Client: My target is a TyrR/PhhR family helix-turn-helix DNA-binding protein from Gammaproteobacteria, possibly a single domain of it.

Target sequence: FFIPPQPQSVGGGSTTLNIDGSLDEIMRDYESQVLERLYQSFPSSRKLAKRLNVSHTSIANKLRDYGIRKN

Starting antibody Fv: VH: EVQLQQSGPELVKPGASVKMSCKASGYTFTFDPTHWVKQKPGQGLEWIGFINPLLELIKYNEKFKGKATLTSDKSSSTAYMELSSLTSKDSAVYYCARGQFTSRAMNYWGQGTTLTVSS VL: DVLMTQTPLSLPVSLGDQASISCRSSQSLQYKYGKSRLEWYLQKPGQSPKLLIYKASNRFSGVPDRFSGSGSGTDFTLKISRVEAEDLGVYYCFQNFFHPSTFGGGTKLEIK

Backbone model:
């Protein structure tokens, strides 16, 4: 028995985002990438929190929870 | 149809640099990271880094900082990797791969570019 | 760096056997908001690697259901319920949570 035909995957077309998961998962994955990029420019949780106008504790927790480390 | 077409094989001398390309089609290039992976003959896979054009996010494996430079051209949907100061240890097949936006999983791979640094 | 240790290094099987490949990370890949970012790839001889499993247990599109991934934290397993000839090759686990992202050393699935 061969692999059955699959429903058309959303992960391919130029007009279709390569996205998988619940809304919460998608937004958290996007947030993690944004924070990762900004952490390169603001490389401490205090500097990043100041840049983003949020609490230091919130940013510190997010960096830890997302596995974002210096360098 | 998702495709990543890599540039052809390279034969170069020690000390030179090479810039290889990975042209994407069938998806929105700017939204997804492009990963680069090294495989020396008969050996395992080694992650070099990725570039996400939308976020301007570039991450390197520390082992390859100073060796590899990742860039992209959004207008041509092409990712590039430049390897500098080449030695025989850089002889390998180099793959590019599309990352899934939400997981970054490398769900589609190019065919590989073989780099041979003459000894 | 997170060290990914695969066992066994070589797994000889007969066609139709069940196969099981282990991957252990040196640090927990537990993710507060979801499944561990642990992936499995198969590289057949002369080919580019192909994604089999992402987020520890999600099969990628087109991957047969005889492949299943499980585990969390530091211990992960790929199972193949009935090995077929096209399944032969080298299997790699990959963690995509901490940078640098790292591959395991590979497990060669081969015929006895």
């Amino acid at each position: 028995f061969f692999i059955p035909p699959q429903p058309q995957s959303v992960g391919g077309g130029s007009t279709t985002l390569n996205i998988d998961g619940s809304l919460d998962e998608i937004m958290r994955d996007y947030e993690s990438q944004v924070l990762e990029r900004l952490y390169q420019s603001f490389p401490s949780s205090r500097k990043l929190a100041k840049r983003l106008n949020v609490s230091h504790t919130s940013i510190a927790n997010k960096l830890r929870d997302y596995g974002i480390r210096k360098n | 149809e998702v495709q990543l077409q890599q540039s052809g094989p390279e034969l170069v001398k020690p000390g030179a640099s090479v810039k290889m390309s990975c042209k994407a089609s069938g998806y929105t290039f700017t939204f997804d990271p492009t990963h680069w992976v090294k495989q020396k003959p008969g050996q395992g896979l080694e992650w070099i880094g990725f570039i996400n054009p939308l976020l301007e996010l570039i991450k390197y494996n520390e082992k390859f900082k100073g060796k590899a430079t990742l860039t992209s051209d959004k207008s041509s949907s092409t990712a590039y990797m430049e390897l500098s100061s080449l030695t025989s240890k850089d002889s390998a097949v180099y793959y590019c791969a599309r990352g899934q936006f939400t997981s970054r999983a490398m769900n589609y791979w190019g065919q590989g570019t073989t780099l041979t640094v003459s000894s | 760096d997170v060290l990914m240790t695969q066992t066994p290094l070589s797994l000889p099987v007969s066609l139709g056997d069940q196969a099981s490949i282990s991957c252990r990370s040196s640090q927990s890949l537990q993710y507060k908001y979801g499944k561990s970012r642990l992936e499995w790839y198969l590289q057949k001889p002369g080919q580019s690697p192909k994604l089999l499993i992402y987020k520890a247990s999600n099969r990628f599109s087109g991957v047969p259901d005889r492949f299943s991934g499980s585990g969390s934290g530091t211990d992960f397993t790929l199972k193949i319920s009935r090995v077929e000839a096209e399944d032969l090759g080298v299997y790699y686990c990959f963690q995509n949570f901490f940078h640098p992202s790292t591959f395991g050393g590979g497990t060669k699935l081969e015929i006895k």

How does this design sit?

Consultant: Every structure and binding effect here is computed, and none is measured. Numbering runs sequentially along each chain, and binder residues carry a VH or VL label. CDR-H3 lies along the target loop from Asn18 to Asp20, while CDR-H2 meets the helix bearing Gln33, Glu36 and Arg37. VL mainly covers the target's Asp65 to Arg69. Each variant is compared with the incumbent, the best design so far.

Client: Which way do VH Leu55 to Lys and VH Thr102 to Asn together move binding?

Consultant: Downward, by prediction. In the incumbent, VH Leu55 rests against target Gln33, and VH Thr102 nestles among Ile19, Asp20 and Ile26, hydrogen-bonding to the Asp20 backbone. The variant has no reliable placement. Losing nonpolar surface at either position could be responsible.

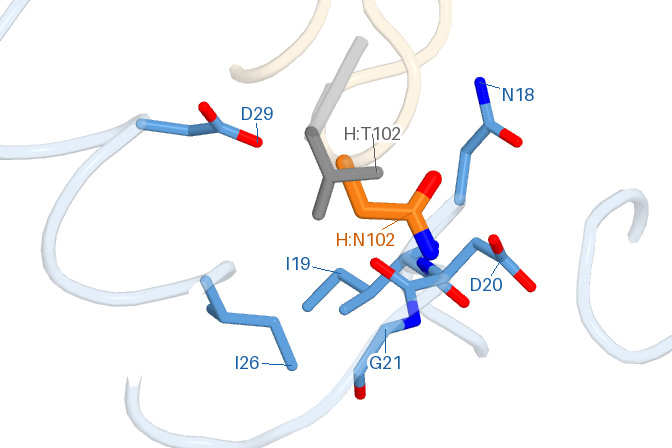
VH Thr102 to Asn, overlaid on the earlier pose near target Ile19, Asp20 and Ile26, with the old side chain gray, the new one orange and target residues blue. In every panel, a dashed line is a polar contact in that particular model; only those that persist from model to model count as bonds in the text.

Client: Imagine only VL Tyr54 to Glu. How does affinity compare?

Consultant: Predicted affinity is comparable. This framework tyrosine touches and hydrogen-bonds to target Asp20, whereas glutamate makes no lasting contact. VH Thr102 gains a bond to Asp20, perhaps compensating, though some CDR-H3 contacts with Asn18 lapse.

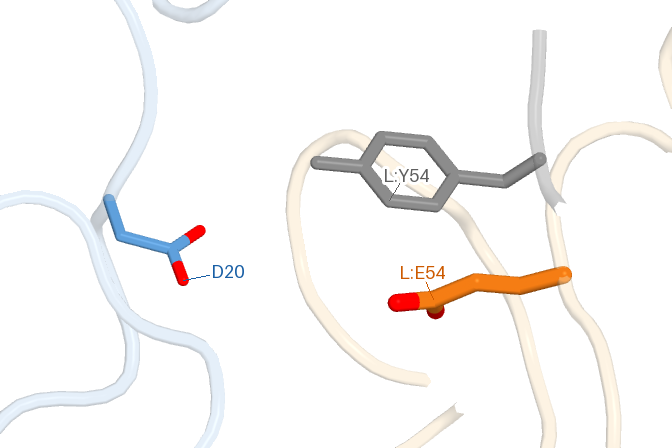
VL Tyr54 to Glu, with target Asp20.

Client: Does VH Gly99 to His weaken or strengthen the association?

Consultant: Neither, in the model. The glycine's backbone hydrogen bond to target Asn18 goes, along with neighboring CDR-H3 contacts, and histidine finds no partner. VH Leu55 newly touches target Val34, but the contacts don't fully explain the even result.

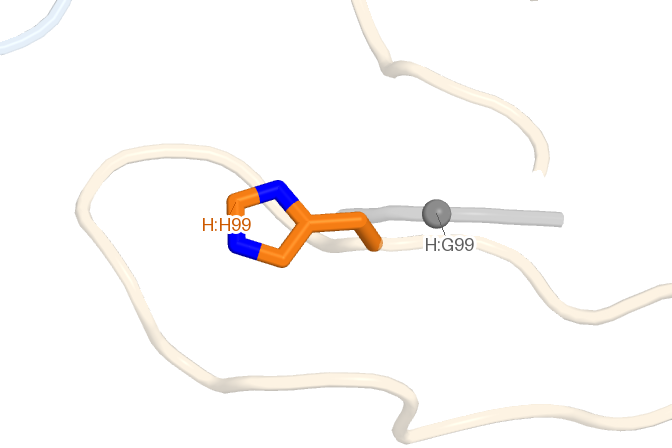
VH Gly99 to His, with no target residue close enough to draw.

Client: Is VH Gly26 to Asp with VL Phe98 to Leu enhancing, neutral or detrimental?

Consultant: Neutral, as computed. VH Gly26 only grazes target Ser14, and aspartate engages nothing. In CDR-L3, leucine keeps the phenylalanine's contact with target Arg69 but loses Gly67, while VL His99 switches its hydrogen bond from Glu36 to Asn71. The incumbent stays.

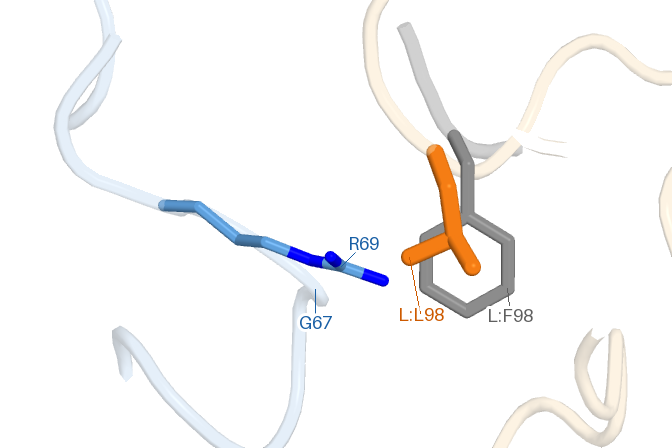
VL Phe98 to Leu, with target Gly67 and Arg69.

Client: Where does VH Arg104 to Val take binding?

Consultant: The prediction is downward. This CDR-H3 arginine hydrogen-bonds to target Ser32 and lies against Gln33. With valine the binding arrangement is uncertain, probably because a short nonpolar side chain can neither reach nor bond to that polar surface.

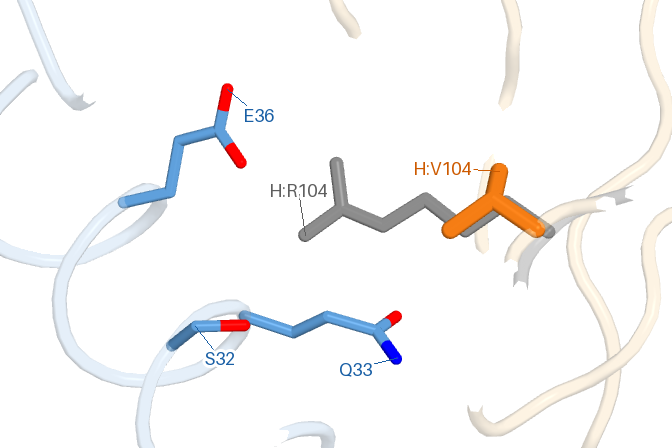
VH Arg104 to Val, overlaid on the earlier pose near target Ser32, Gln33 and Glu36.

Client: How does affinity compare with VL Gln27 to Glu?

Consultant: It is predicted to be higher. The CDR-L1 glutamine's hydrogen bond to target Arg69 becomes a salt bridge. Glutamate has nearly the same shape, so charge pairing likely explains the gain. This variant becomes the incumbent.

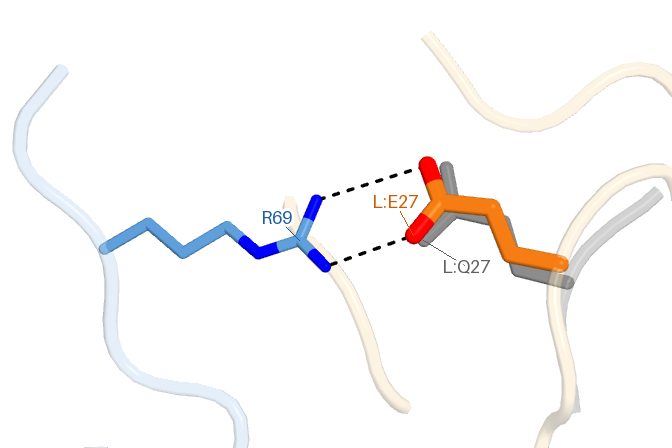
VL Gln27 to Glu, with target Arg69.

Client: Does VH Leu55 to Phe strengthen or weaken binding?

Consultant: It strengthens predicted binding and is carried forward. Leucine touches target Gln33 and makes a backbone hydrogen bond to Arg37. Phenylalanine gives up that bond but spreads across Tyr30, Gln33 and Val34, and VH Phe31 picks up target Pro4. The ring appears to cover a hydrophobic patch that leucine underfills.

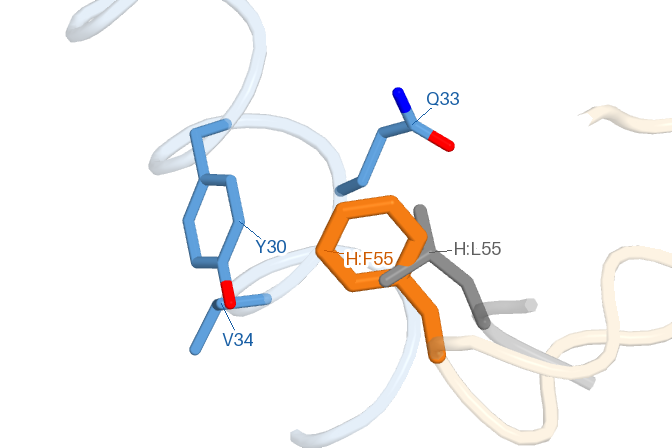
VH Leu55 to Phe, with target Tyr30, Gln33 and Val34.

Client: How would you classify VH Gly99 to Ser with VL Phe60 to Trp?

Consultant: Computationally neutral, so neither is kept. VL position 60 stays off the target with either ring. Serine loses the glycine's bond to target Asn18, and the binder shifts, shedding other Asn18 contacts. VH Phe31 now meets target Leu17 and Ile19, which may offset that.

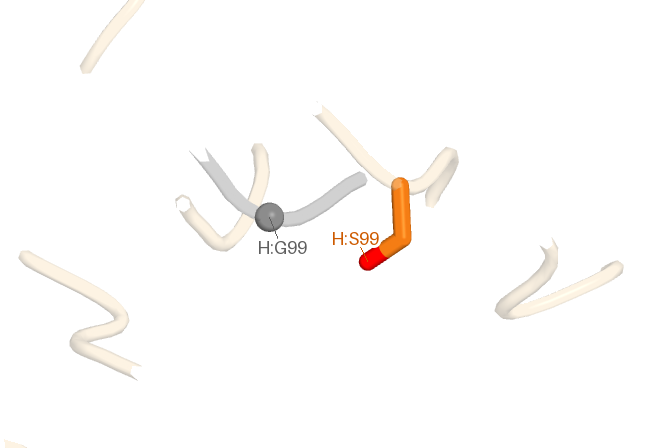
VH Gly99 to Ser, with no target residue within drawing range.

Client: In what direction do VH Asn52 to Asp and VL Phe98 to Ile move things?

Consultant: Predicted binding falls sharply. In the incumbent, VH Asn52 hydrogen-bonds to target Gln33, and VL Phe98 lies over Gly67 and Arg69. The variant has no dependable pose. Leucine seemed tolerated at VL 98, which casts suspicion on the aspartate, but isoleucine branches differently and could also contribute.

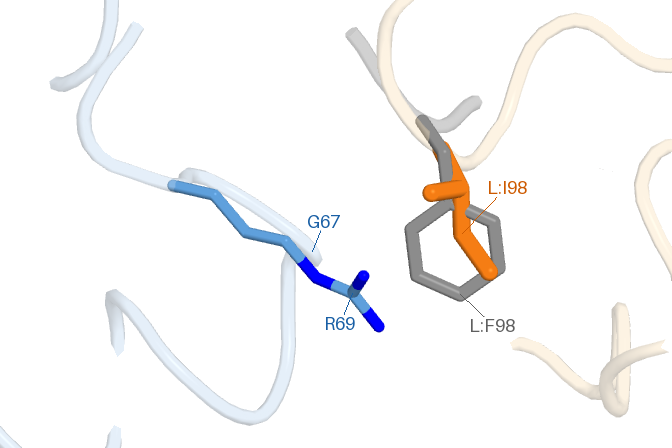
VL Phe98 to Ile, with target Gly67 and Arg69.

Client: Suppose the only mutation is VH Asn52 to Tyr?

Consultant: Expected affinity is roughly unchanged, and the incumbent stands. Tyrosine leans against target Gln33 in place of the hydrogen bond, while VH Lys59 and VL His99 gain contacts with Glu36. The asparagine's bond therefore looks replaceable.

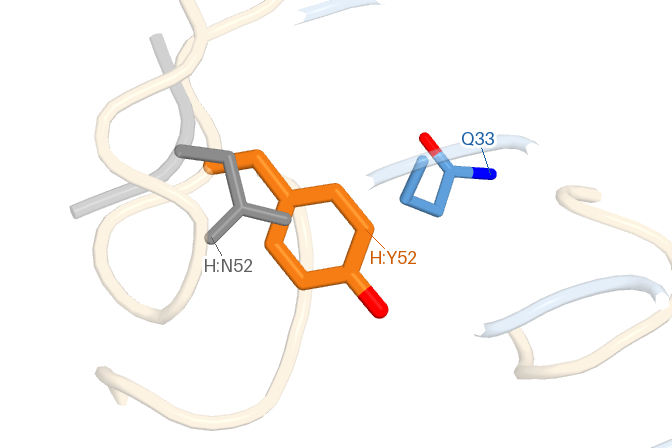
VH Asn52 to Tyr, with target Gln33.

Client: Does VH Asn52 to Asp with VL Gly34 to Arg strengthen or weaken the association?

Consultant: It weakens it greatly in the model. VL Gly34 has no regular target contact to lose, and the variant can't be placed with confidence. Both pairs containing VH Asp52 fare badly while tyrosine is tolerated, suggesting that negative charge is unwelcome beside target Gln33. Aspartate never appears alone, however, so this remains an inference.

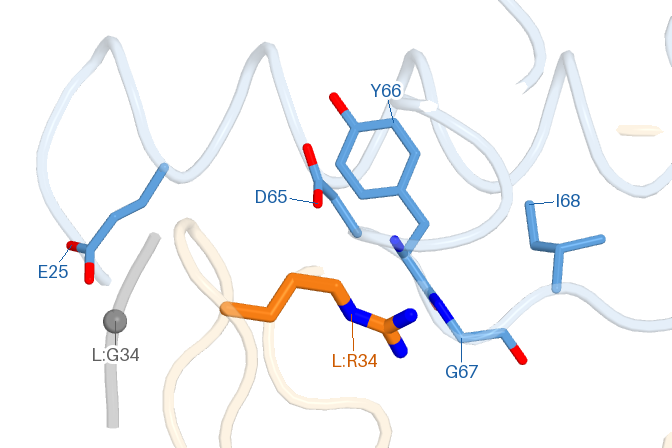
VL Gly34 to Arg, overlaid on the earlier pose near target Glu25, Asp65 and Tyr66.

Client: How do you class VH Gln100 to Leu with VL Leu38 to Phe?

Consultant: Enhancing, by prediction, and both enter the incumbent. VH position 100 rests against target Asn18 before and after, and VL position 38 has no sustained target contact either way. The contacts don't explain the gain, and neither mutation can take the credit alone.

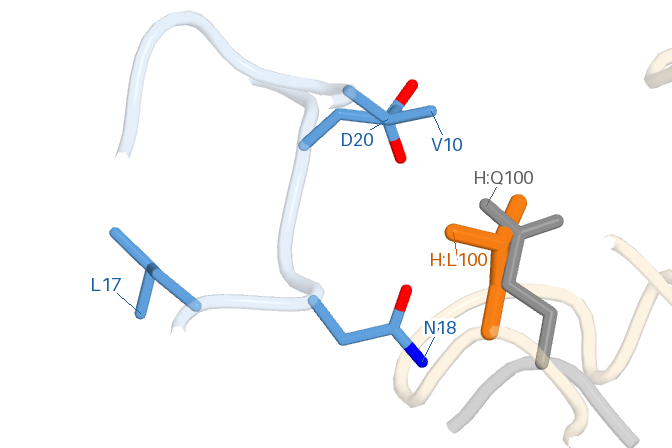
VH Gln100 to Leu, with target Val10, Leu17, Asn18 and Asp20.

Client: Which way does VH Leu54 to Phe move binding?

Consultant: Upward in the model, making this the incumbent. Leucine makes no consistent contact, but phenylalanine reaches target Tyr30. The binder shifts, and VH Thr102 and VH Arg104 gain hydrogen bonds to Gln33. Added aromatic contact and the new seating may both help.

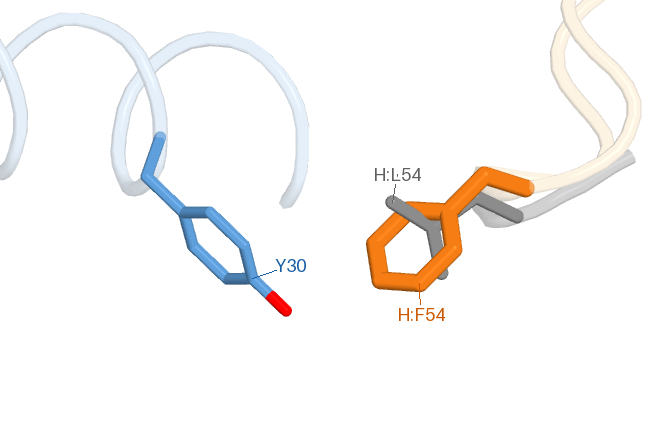
VH Leu54 to Phe, with target Tyr30.

Client: Imagine VH Leu100 to Tyr. How does affinity compare?

Consultant: It is computed to be similar, so leucine stays. Tyrosine extends the contact from target Asn18 to Ile19 and Asp20, and VH Ser103 gains a hydrogen bond to Asp20. More contact brings no evident benefit here.

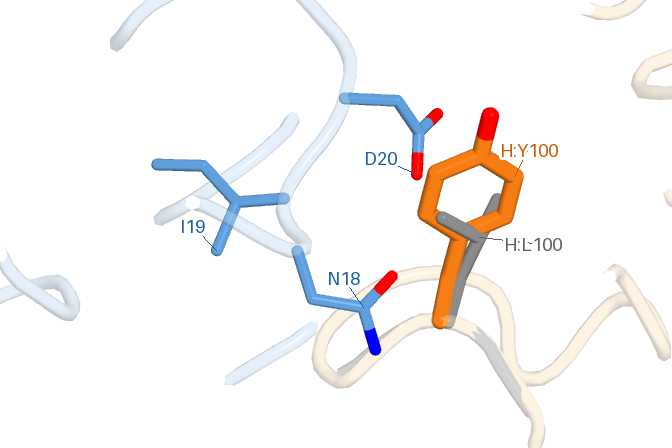
VH Leu100 to Tyr, with the old binder overlaid on the new pose near target Asn18, Ile19 and Asp20.

Client: Does VH Asp32 to Gly weaken or strengthen binding?

Consultant: It weakens predicted binding. This CDR-H1 aspartate sits against target Asn18 and hydrogen-bonds to it, whereas glycine hardly reaches it. The binder shifts, VH Arg104 loses its bond to Gln33, and VL Lys55 trades target Asp29 for Glu25. The aspartate seems to anchor the arrangement.

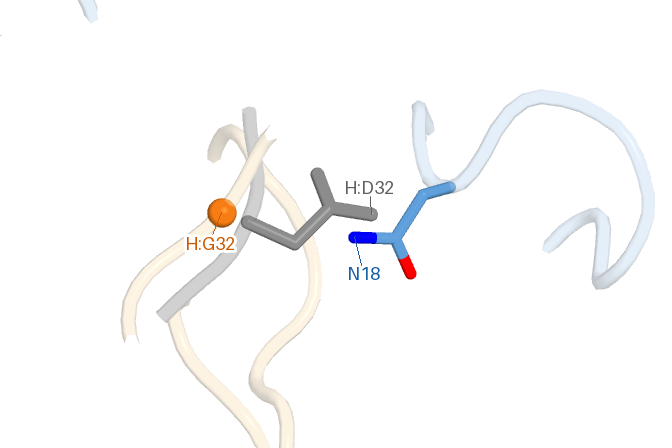
VH Asp32 to Gly, with target Asn18.

Client: What is the classification for VH Ile58 to Val with VH Gly99 to Tyr?

Consultant: Strongly detrimental, as modelled. Valine preserves the backbone hydrogen bond to target Gln40. Tyrosine loses the glycine's bond to Asn18, and the binder moves, detaching VH Asp32, VH Arg98 and the VH Phe101 backbone from Asn18 too. The bulky ring is a suspect, but the serine-containing variant lost those same contacts without penalty, so the cause is unresolved.

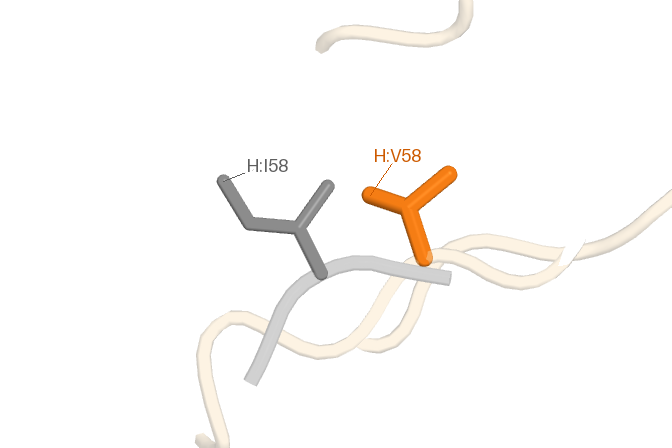
VH Ile58 to Val, with no target residue near enough to show.

Client: In what direction does VH Asp32 to Asn move binding?

Consultant: Downward, the prediction says. Asparagine still hydrogen-bonds to target Asn18 but fits less closely, and the shifted binder loses Asn18 contacts from VH Gly99, VH Leu100 and VH Asn107. Since glycine also does worse, the carboxylate itself probably matters.

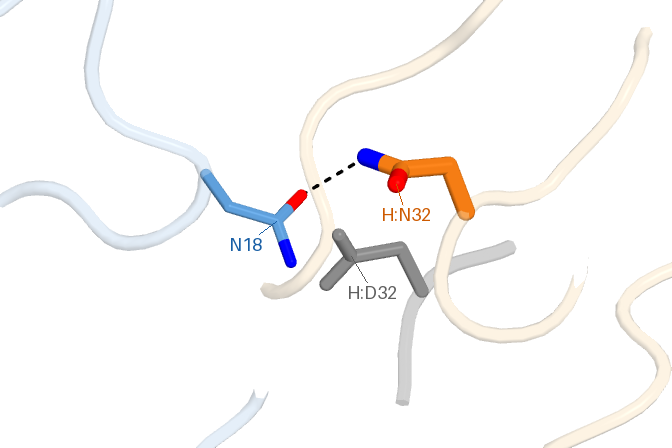
VH Asp32 to Asn, with target Asn18.

Client: Which design comes out best overall?

Consultant: The one combining VH Leu54 to Phe, VH Leu55 to Phe, VH Gln100 to Leu, VL Gln27 to Glu and VL Leu38 to Phe. It is predicted to bind far better than the start, with a confidently modelled interface.

Final sequence: VH: EVQLQQSGPELVKPGASVKMSCKASGYTFTFDPTHWVKQKPGQGLEWIGFINPFFELIKYNEKFKGKATLTSDKSSSTAYMELSSLTSKDSAVYYCARGLFTSRAMNYWGQGTTLTVSS VL: DVLMTQTPLSLPVSLGDQASISCRSSESLQYKYGKSRFEWYLQKPGQSPKLLIYKASNRFSGVPDRFSGSGSGTDFTLKISRVEAEDLGVYYCFQNFFHPSTFGGGTKLEIK

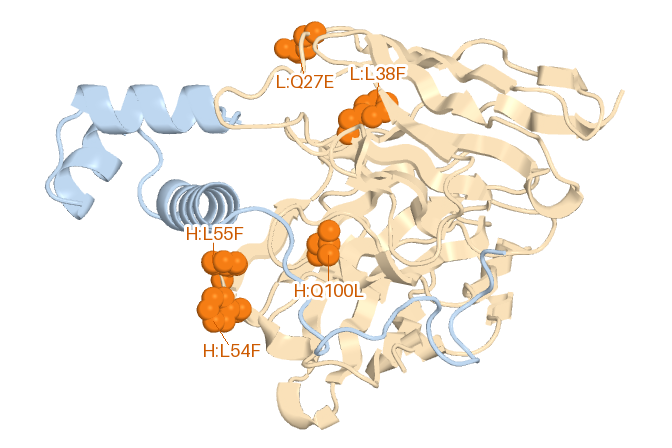
The whole final complex, with the target pale blue, the binder pale orange and side chains that differ from the start as orange spheres.

Client: What does this target want from a binder?

Consultant: The predictions favor aromatic rings at VH 54 and 55 over target Tyr30 and Val34, and a negative charge at VL 27 opposite Arg69. They favor aspartate at VH 32 against target Asn18, and a long polar side chain such as arginine at VH 104, which in the final design bonds to Gln33 and pairs with Glu36. VH Phe101 and VH Thr102 link the target's Asn18 loop to its neighboring helix, while VL Tyr31, VL Lys32 and VL Tyr33 hold the Asp65 and Tyr66 patch.

They argue against glycine or asparagine at VH 32 and valine at VH 104. On evidence from paired mutations only, they also discourage aspartate at VH 52, lysine at VH 55 with asparagine at VH 102, and valine at VH 58 with tyrosine at VH 99.